User: The target is an SLH domain-containing protein from Firmicutes bacterium CAG:137.

Target sequence: MTGTTFCPDEAVTREQAATFLYRYVTEYLGLTPEQSGDLSGYSDSARISAYAREAVAWAVSESFLEGYGDGTLRPRANLTRAQMAKFLTILAQDF

Starting nanobody, numbered sequentially: QVQLQESGGGLVQAGGSLRLSCAASGRTSFIRAMGWFRQAPGKEREFVAAVRWFTGDTYNADSVKGRFTISRDNAKNTVSLQMNSLKPEDTAVYYCAAARISTREPEYYLYWGQGTQVTVSS

Predicted starting complex, target first:
Amino acid sequence: MTGTTFCPDEAVTREQAATFLYRYVTEYLGLTPEQSGDLSGYSDSARISAYAREAVAWAVSESFLEGYGDGTLRPRANLTRAQMAKFLTILAQDF
Amino acid sequence: QVQLQESGGGLVQAGGSLRLSCAASGRTSFIRAMGWFRQAPGKEREFVAAVRWFTGDTYNADSVKGRFTISRDNAKNTVSLQMNSLKPEDTAVYYCAAARISTREPEYYLYWGQGTQVTVSS
């Protein structure tokens, strides 16, 4: 049975996922998140799209998005299956 | 479910110190913030301090900055609030609370303790 709803196999970048969750939290829920930390410690932080910079900083501060051991965020990389599962689990919870 | 249990409240003279503790049990894997609110008689519940659970970063209300220090012990699923230089205005019931997202807004704290009384005499 195929649905027309959200499909985990669809390509979603890490910064897109962070942006979706951030807008869900701030715009749909109306929640004011605590101030985010800065991303200057990640070697590829300049590669974050302008629209996603605030959301990625927030997601990293909340540990919704984790950096890699090599000091990168890889904001434009597609989510792995494990990362997508974590993202869906976060979206399913009540806040 | 998450259960929160406070301890450490009591009566203290102005200028004194108290240390509150809060132990969390149950399904704590989704907790992103844990901390303290307080409510004085006739007033609304107000934010005091919290810690981002996974990073250990802390945030405080301006009214307690420099006097109260929150700390976390992940091995015991506990947060503690060290309250120094206490004033009569700090008299309140102190509630431990936990949230699945870091915020100062009480409506997004899903889990609450029963409260512990702190009374600061002049």

Whether binding goes up or down is predicted from computed structures, and none of it is confirmed by measurement.

In the first round, what does threonine 103 to glycine do in the binder's CDR3?

Expert: Predicted affinity falls sharply. Thr103 rests against target Leu31 and hydrogen-bonds to the backbone of target Thr32, whereas the glycine variant has no reliable placement. Removing the side chain probably costs packing and loosens the loop.

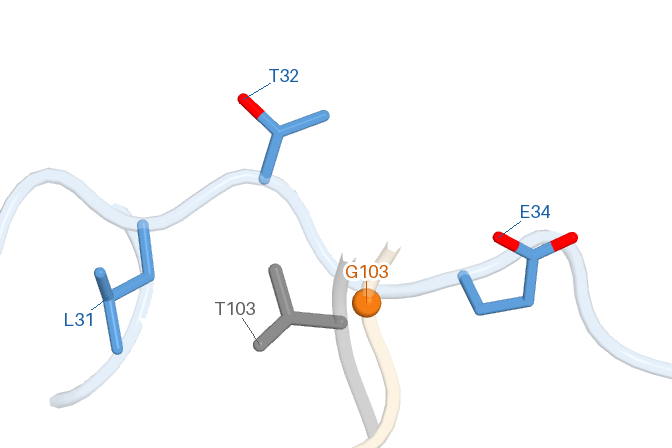
Threonine 103 to glycine near target Leu31, Thr32 and Glu34, with old side chains gray, new ones orange and target residues blue. Throughout, dashed lines are the polar contacts of just the one model drawn; the discussion ignores those that don't recur across predictions.

User: What about aspartate 57 to asparagine in CDR2, with glutamate 105 to arginine in CDR3?

Expert: The pair ranks far worse. Binder Asp57 has no stable contact, while Glu105 lies against target Thr32 and hydrogen-bonds to its backbone. The variant's position is uncertain, and this round cannot separate the substitutions.

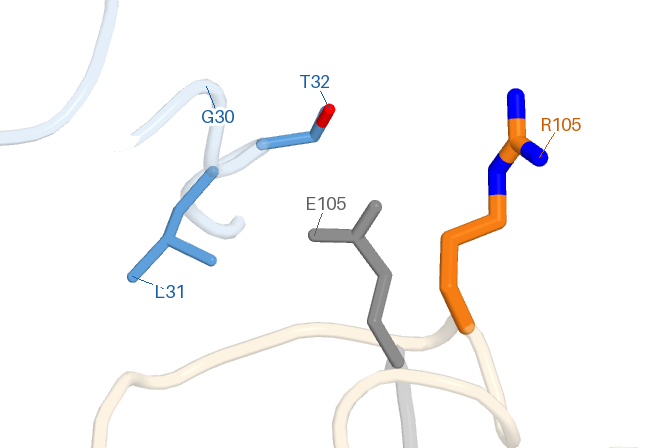
Glutamate 105 to arginine near target Gly30, Leu31 and Thr32.

User: And glutamate 105 to arginine alone?

Expert: It is computed to be unfavorable, though less so than the pair. Arg105 only grazes target Thr32 and loses the hydrogen bond, perhaps being too long for this spot. Binder Tyr108 switches its backbone partner from target Leu29 to Gly30, and binder Ile101 trades target Trp58 for Pro33. The Asp57 substitution apparently adds to the previous loss, for reasons the contacts don't show.

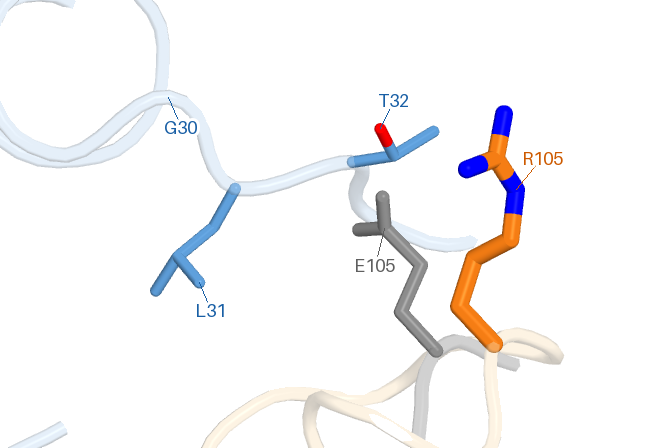
The single substitution glutamate 105 to arginine, beside target Gly30, Leu31 and Thr32.

User: How does tyrosine 108 to isoleucine fare in CDR3?

Expert: It brings a large predicted loss. Tyr108 leans on target Leu31 and hydrogen-bonds to the backbone of Leu29. With isoleucine no dependable complex emerges, possibly because a short, branched side chain cannot cover what a flat ring does.

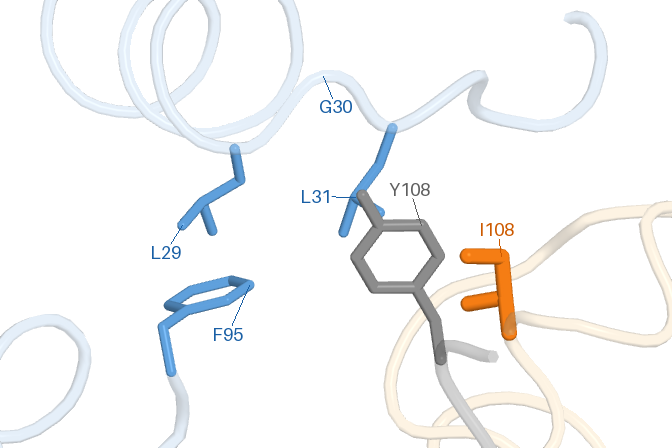
Tyrosine 108 to isoleucine near target Leu29, Gly30, Leu31 and Phe95.

User: And tyrosine 108 to phenylalanine?

Expert: Predicted affinity rises, and this becomes the parent sequence. The hydrogen bond to target Leu29 goes, but the ring now nestles among target Leu29, Leu31 and Phe95. This hydrophobic patch seems to suit a ring without a hydroxyl, even though binder Ser102 and Thr103 lose hydrogen bonds to the backbone of target Glu34 and Thr32, respectively.

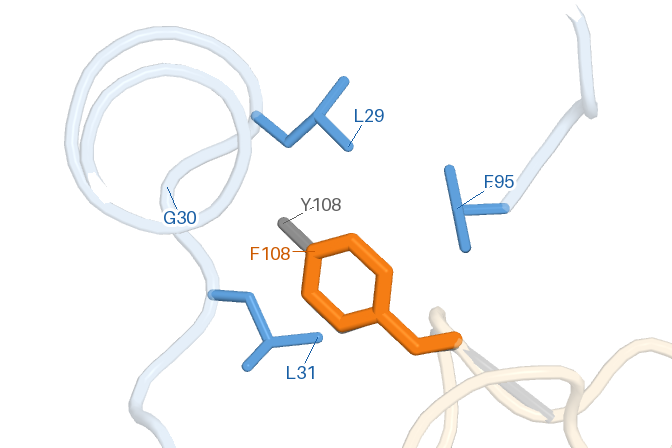
Tyrosine 108 to phenylalanine near target Leu29, Gly30, Leu31 and Phe95.

User: What happens with glutamate 105 to glutamine?

Expert: It ranks better and joins Phe108 in the parent sequence. Gln105 keeps glutamate's contacts with target Thr32, adds a hydrogen bond to the Gly30 backbone and touches Leu31, although binder Arg100 leaves target Phe95. A neutral amide of the same length can donate hydrogen bonds to backbone carbonyls, which may be why it fits where the longer, charged arginine fares poorly.

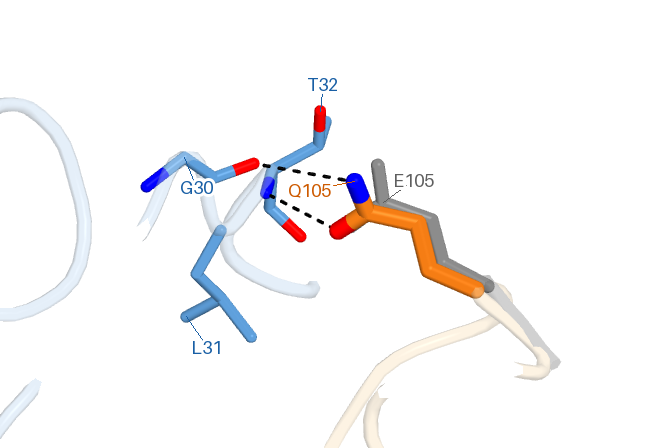
Glutamate 105 to glutamine near target Gly30, Leu31 and Thr32.

User: What about phenylalanine 30 to threonine, in CDR1?

Expert: Predicted affinity is essentially unchanged, so the parent sequence stays. Phe30, against target Thr89 in the starting design, by now only brushes target Gln93. Threonine sits more firmly against Gln93, and binder Arg100 regains target Phe95. The ring appears dispensable.

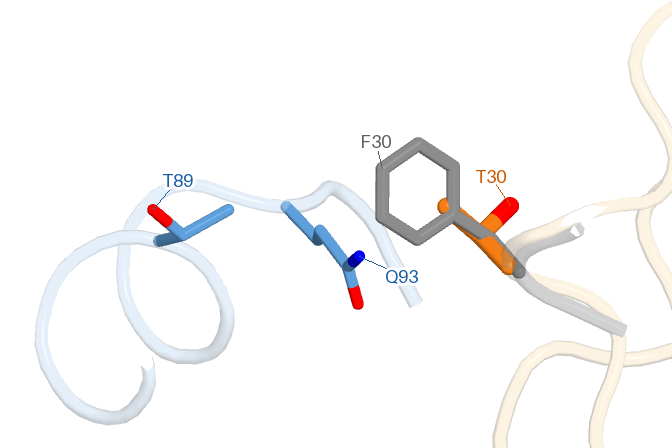
Phenylalanine 30 to threonine near target Thr89 and Gln93.

User: And phenylalanine 30 to threonine together with isoleucine 101 to valine, in CDR3?

Expert: This is a predicted gain, and both substitutions enter the parent sequence. Thr30 again meets target Gln93. Ile101 reaches target Val25, Leu31, Trp58, Phe64 and Phe95, while the smaller valine keeps only Leu31 and Phe95. Since Thr30 alone is neutral, valine probably supplies the gain, at least in this pairing. The reduced contacts don't explain why.

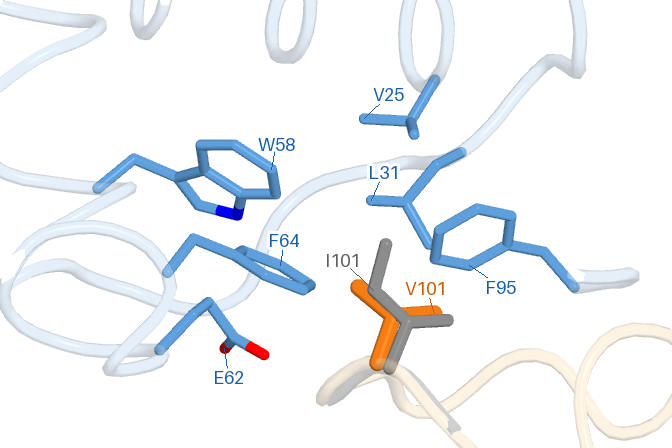
Isoleucine 101 to valine near target Val25, Leu31, Trp58, Glu62, Phe64 and Phe95.

User: What comes of arginine 32 to glutamate in CDR1, with phenylalanine 108 to tryptophan?

Expert: The combination is computed to be strongly unfavorable, with no trustworthy placement. Binder Arg32 hydrogen-bonds to the backbone of target Glu62 and Ser63 and lies on Phe64, despite the like charge of target Lys86 nearby. Glutamate would complement that lysine but cannot donate those bonds. Tryptophan may crowd the patch that binder Phe108 covers, which now includes target Gly30. Either could be responsible.

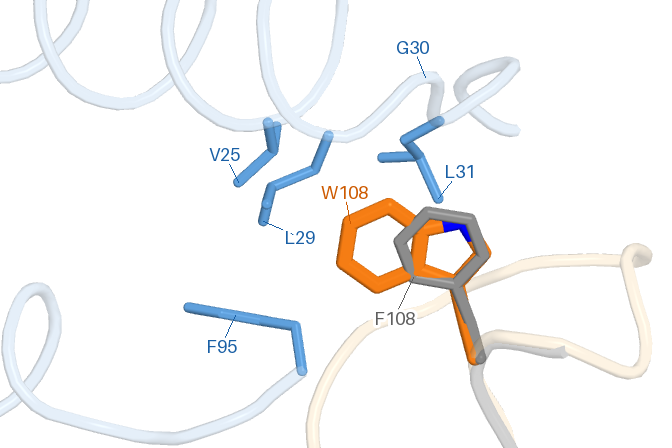
Phenylalanine 108 to tryptophan, laid onto the parent's pose, near target Val25, Leu29, Gly30, Leu31 and Phe95.

User: How about arginine 52 to isoleucine in CDR2, with serine 102 to aspartate in CDR3?

Expert: Predicted affinity drops steeply, and the binder's location becomes uncertain. Arg52 forms a salt bridge with target Glu62, hydrogen-bonds to the backbone of Glu34 and Gln35, and rests along Glu34 and Ser61. Binder Ser102 hydrogen-bonds to the same Glu62 through both side chain and backbone. Removing a positive charge and adding a negative one plausibly both hurt at this acidic site.

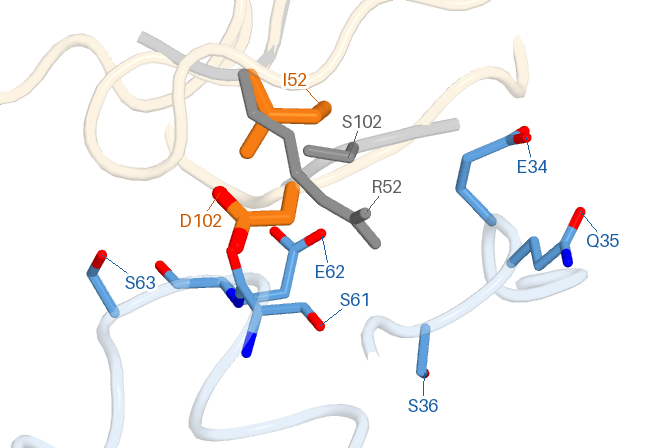
Arginine 52 to isoleucine and serine 102 to aspartate, laid onto the parent's pose, near target Glu34, Gln35, Ser36, Ser61, Glu62 and Ser63.

User: What does serine 102 to glycine do?

Expert: It ranks far worse. Serine's hold on target Glu62 gives way to an unresolved binding mode. Glycine keeps a backbone amide but lacks the hydroxyl and is more flexible, so the side chain likely helps fix the loop there.

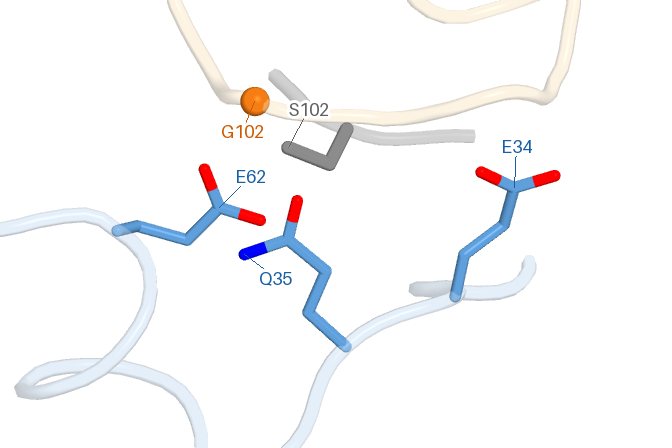
Serine 102 to glycine near target Glu34, Gln35 and Glu62.

User: And serine 102 to aspartate by itself?

Expert: The predicted loss is large, again without a credible complex. Aspartate replaces a hydrogen-bond donor to target Glu62 with a charge that probably repels it. This substitution is enough for a heavy loss, so the earlier pairing says little about Ile52.

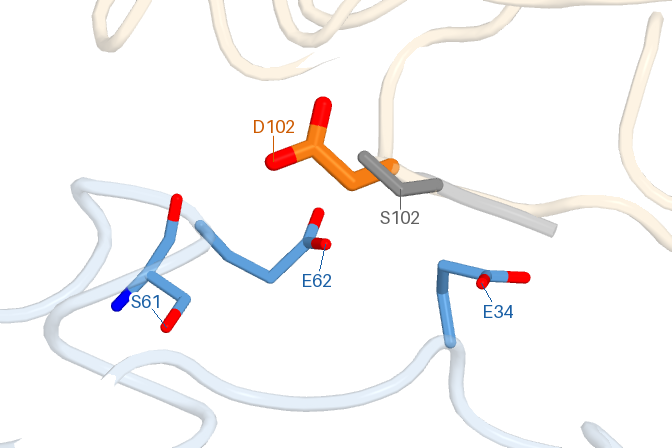
Serine 102 to aspartate, laid onto the parent's pose, near target Glu34, Ser61 and Glu62.

User: What about arginine 104 to asparagine, in CDR3?

Expert: Predicted affinity falls. Arg104 forms a salt bridge with target Glu34, whereas Asn104 holds that residue only through its own backbone. The short, neutral side chain apparently cannot replace the charge pairing.

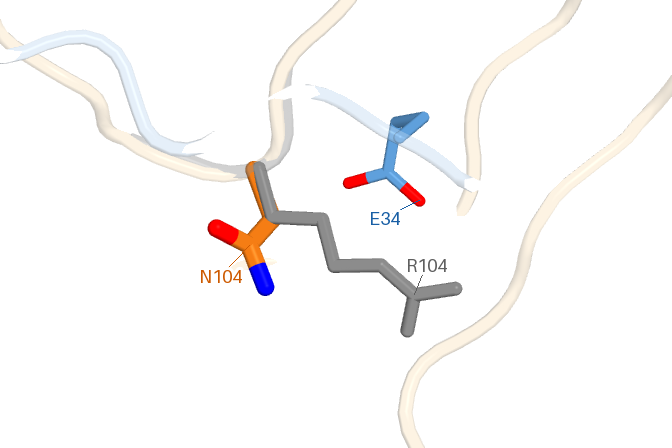
Arginine 104 to asparagine beside target Glu34.

User: How does arginine 32 to phenylalanine fare with serine 102 to leucine?

Expert: Together they rank far worse. Phe32 keeps arginine's contact with target Phe64 but not its backbone hydrogen bonds. Leu102 loses serine's bonds to target Glu62 and only skims it and Glu34. The binder shifts, separating its Arg52 from target Gln35, its Phe54 from Ser63 and its Phe108 from Phe95. Both substitutions remove hydrogen-bond donors, a likely cause, but their shares are unknown.

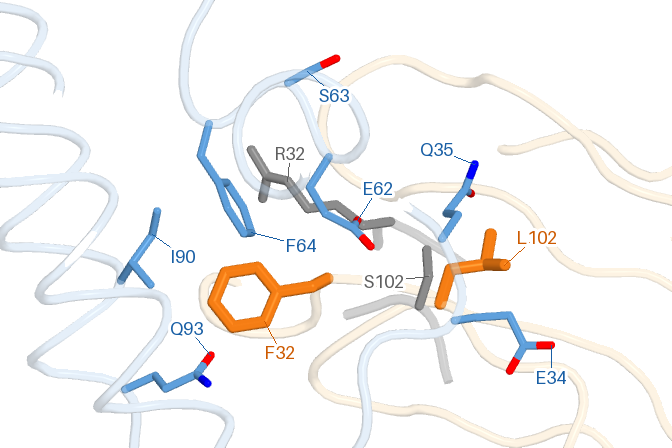
Arginine 32 to phenylalanine and serine 102 to leucine near target Glu34, Gln35, Glu62, Ser63, Phe64, Ile90 and Gln93.

User: And phenylalanine 108 to leucine with leucine 110 to phenylalanine, both in CDR3?

Expert: The swap gives a large predicted loss. Binder Phe108 covers target Leu29, Gly30, Leu31 and Phe95, and binder Leu110 also touches Phe95, but the variant cannot be placed with confidence. Losing the ring at 108 would fit the isoleucine result, though added bulk at 110 could matter too.

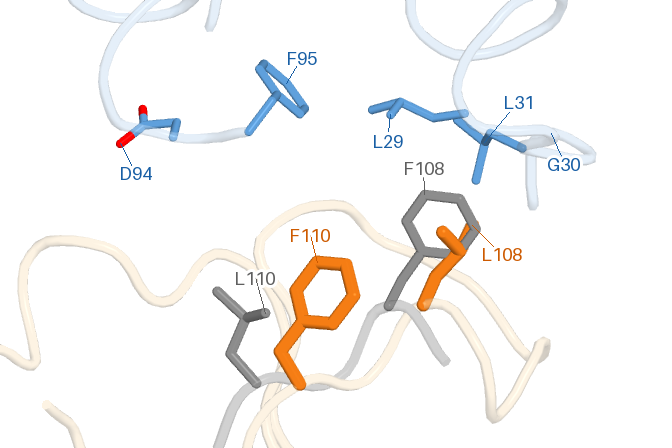
Phenylalanine 108 to leucine and leucine 110 to phenylalanine near target Leu29, Gly30, Leu31, Asp94 and Phe95.

User: What does arginine 52 to lysine do?

Expert: It is computed to be highly unfavorable. Arginine links target Glu34, Gln35, Ser61 and Glu62, whereas lysine makes no lasting contact and the binder moves. Charge alone seems insufficient, and arginine's broad guanidinium group is probably needed to bridge these partners.

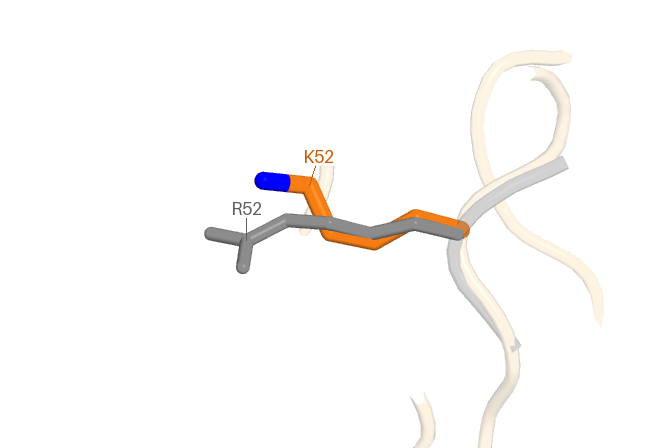
Arginine 52 to lysine, with the old binder laid onto the new pose and no target residue close enough to draw.

User: Which design is best overall?

Expert: The one carrying Thr30, Val101, Gln105 and Phe108. It ranks far better than the start in predicted affinity, and its interface is modelled with confidence.

Final sequence: QVQLQESGGGLVQAGGSLRLSCAASGRTSTIRAMGWFRQAPGKEREFVAAVRWFTGDTYNADSVKGRFTISRDNAKNTVSLQMNSLKPEDTAVYYCAAARVSTRQPEFYLYWGQGTQVTVSS

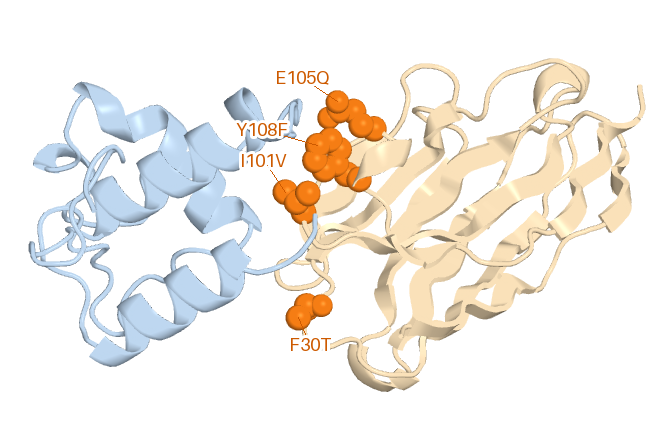
The whole final complex, with the target pale blue, the binder pale orange and side chains that differ from the start as orange spheres.

User: What does this target want from a binder?

Expert: At the acidic site formed by target Glu34 and helical Glu62, the predictions favor arginine at binder positions 52 and 104 and a small hydroxyl side chain at 102. Binder Arg32 also donates hydrogen bonds to the backbone nearby, though it is never changed alone.

On the hydrophobic patch of target Leu29, Leu31 and Phe95, they favor phenylalanine at binder 108, threonine over glycine at 103 and probably valine at 101. Along the target's loop from Gly30 to Thr32, they favor a neutral amide at binder 105. Binder Phe54, Tyr59 and Arg100 add contacts but are untested, and position 30 tolerates either threonine or phenylalanine.

The predictions argue against glycine or an acid at binder 102, lysine at 52, asparagine at 104, arginine at 105 and isoleucine in place of the ring at 108.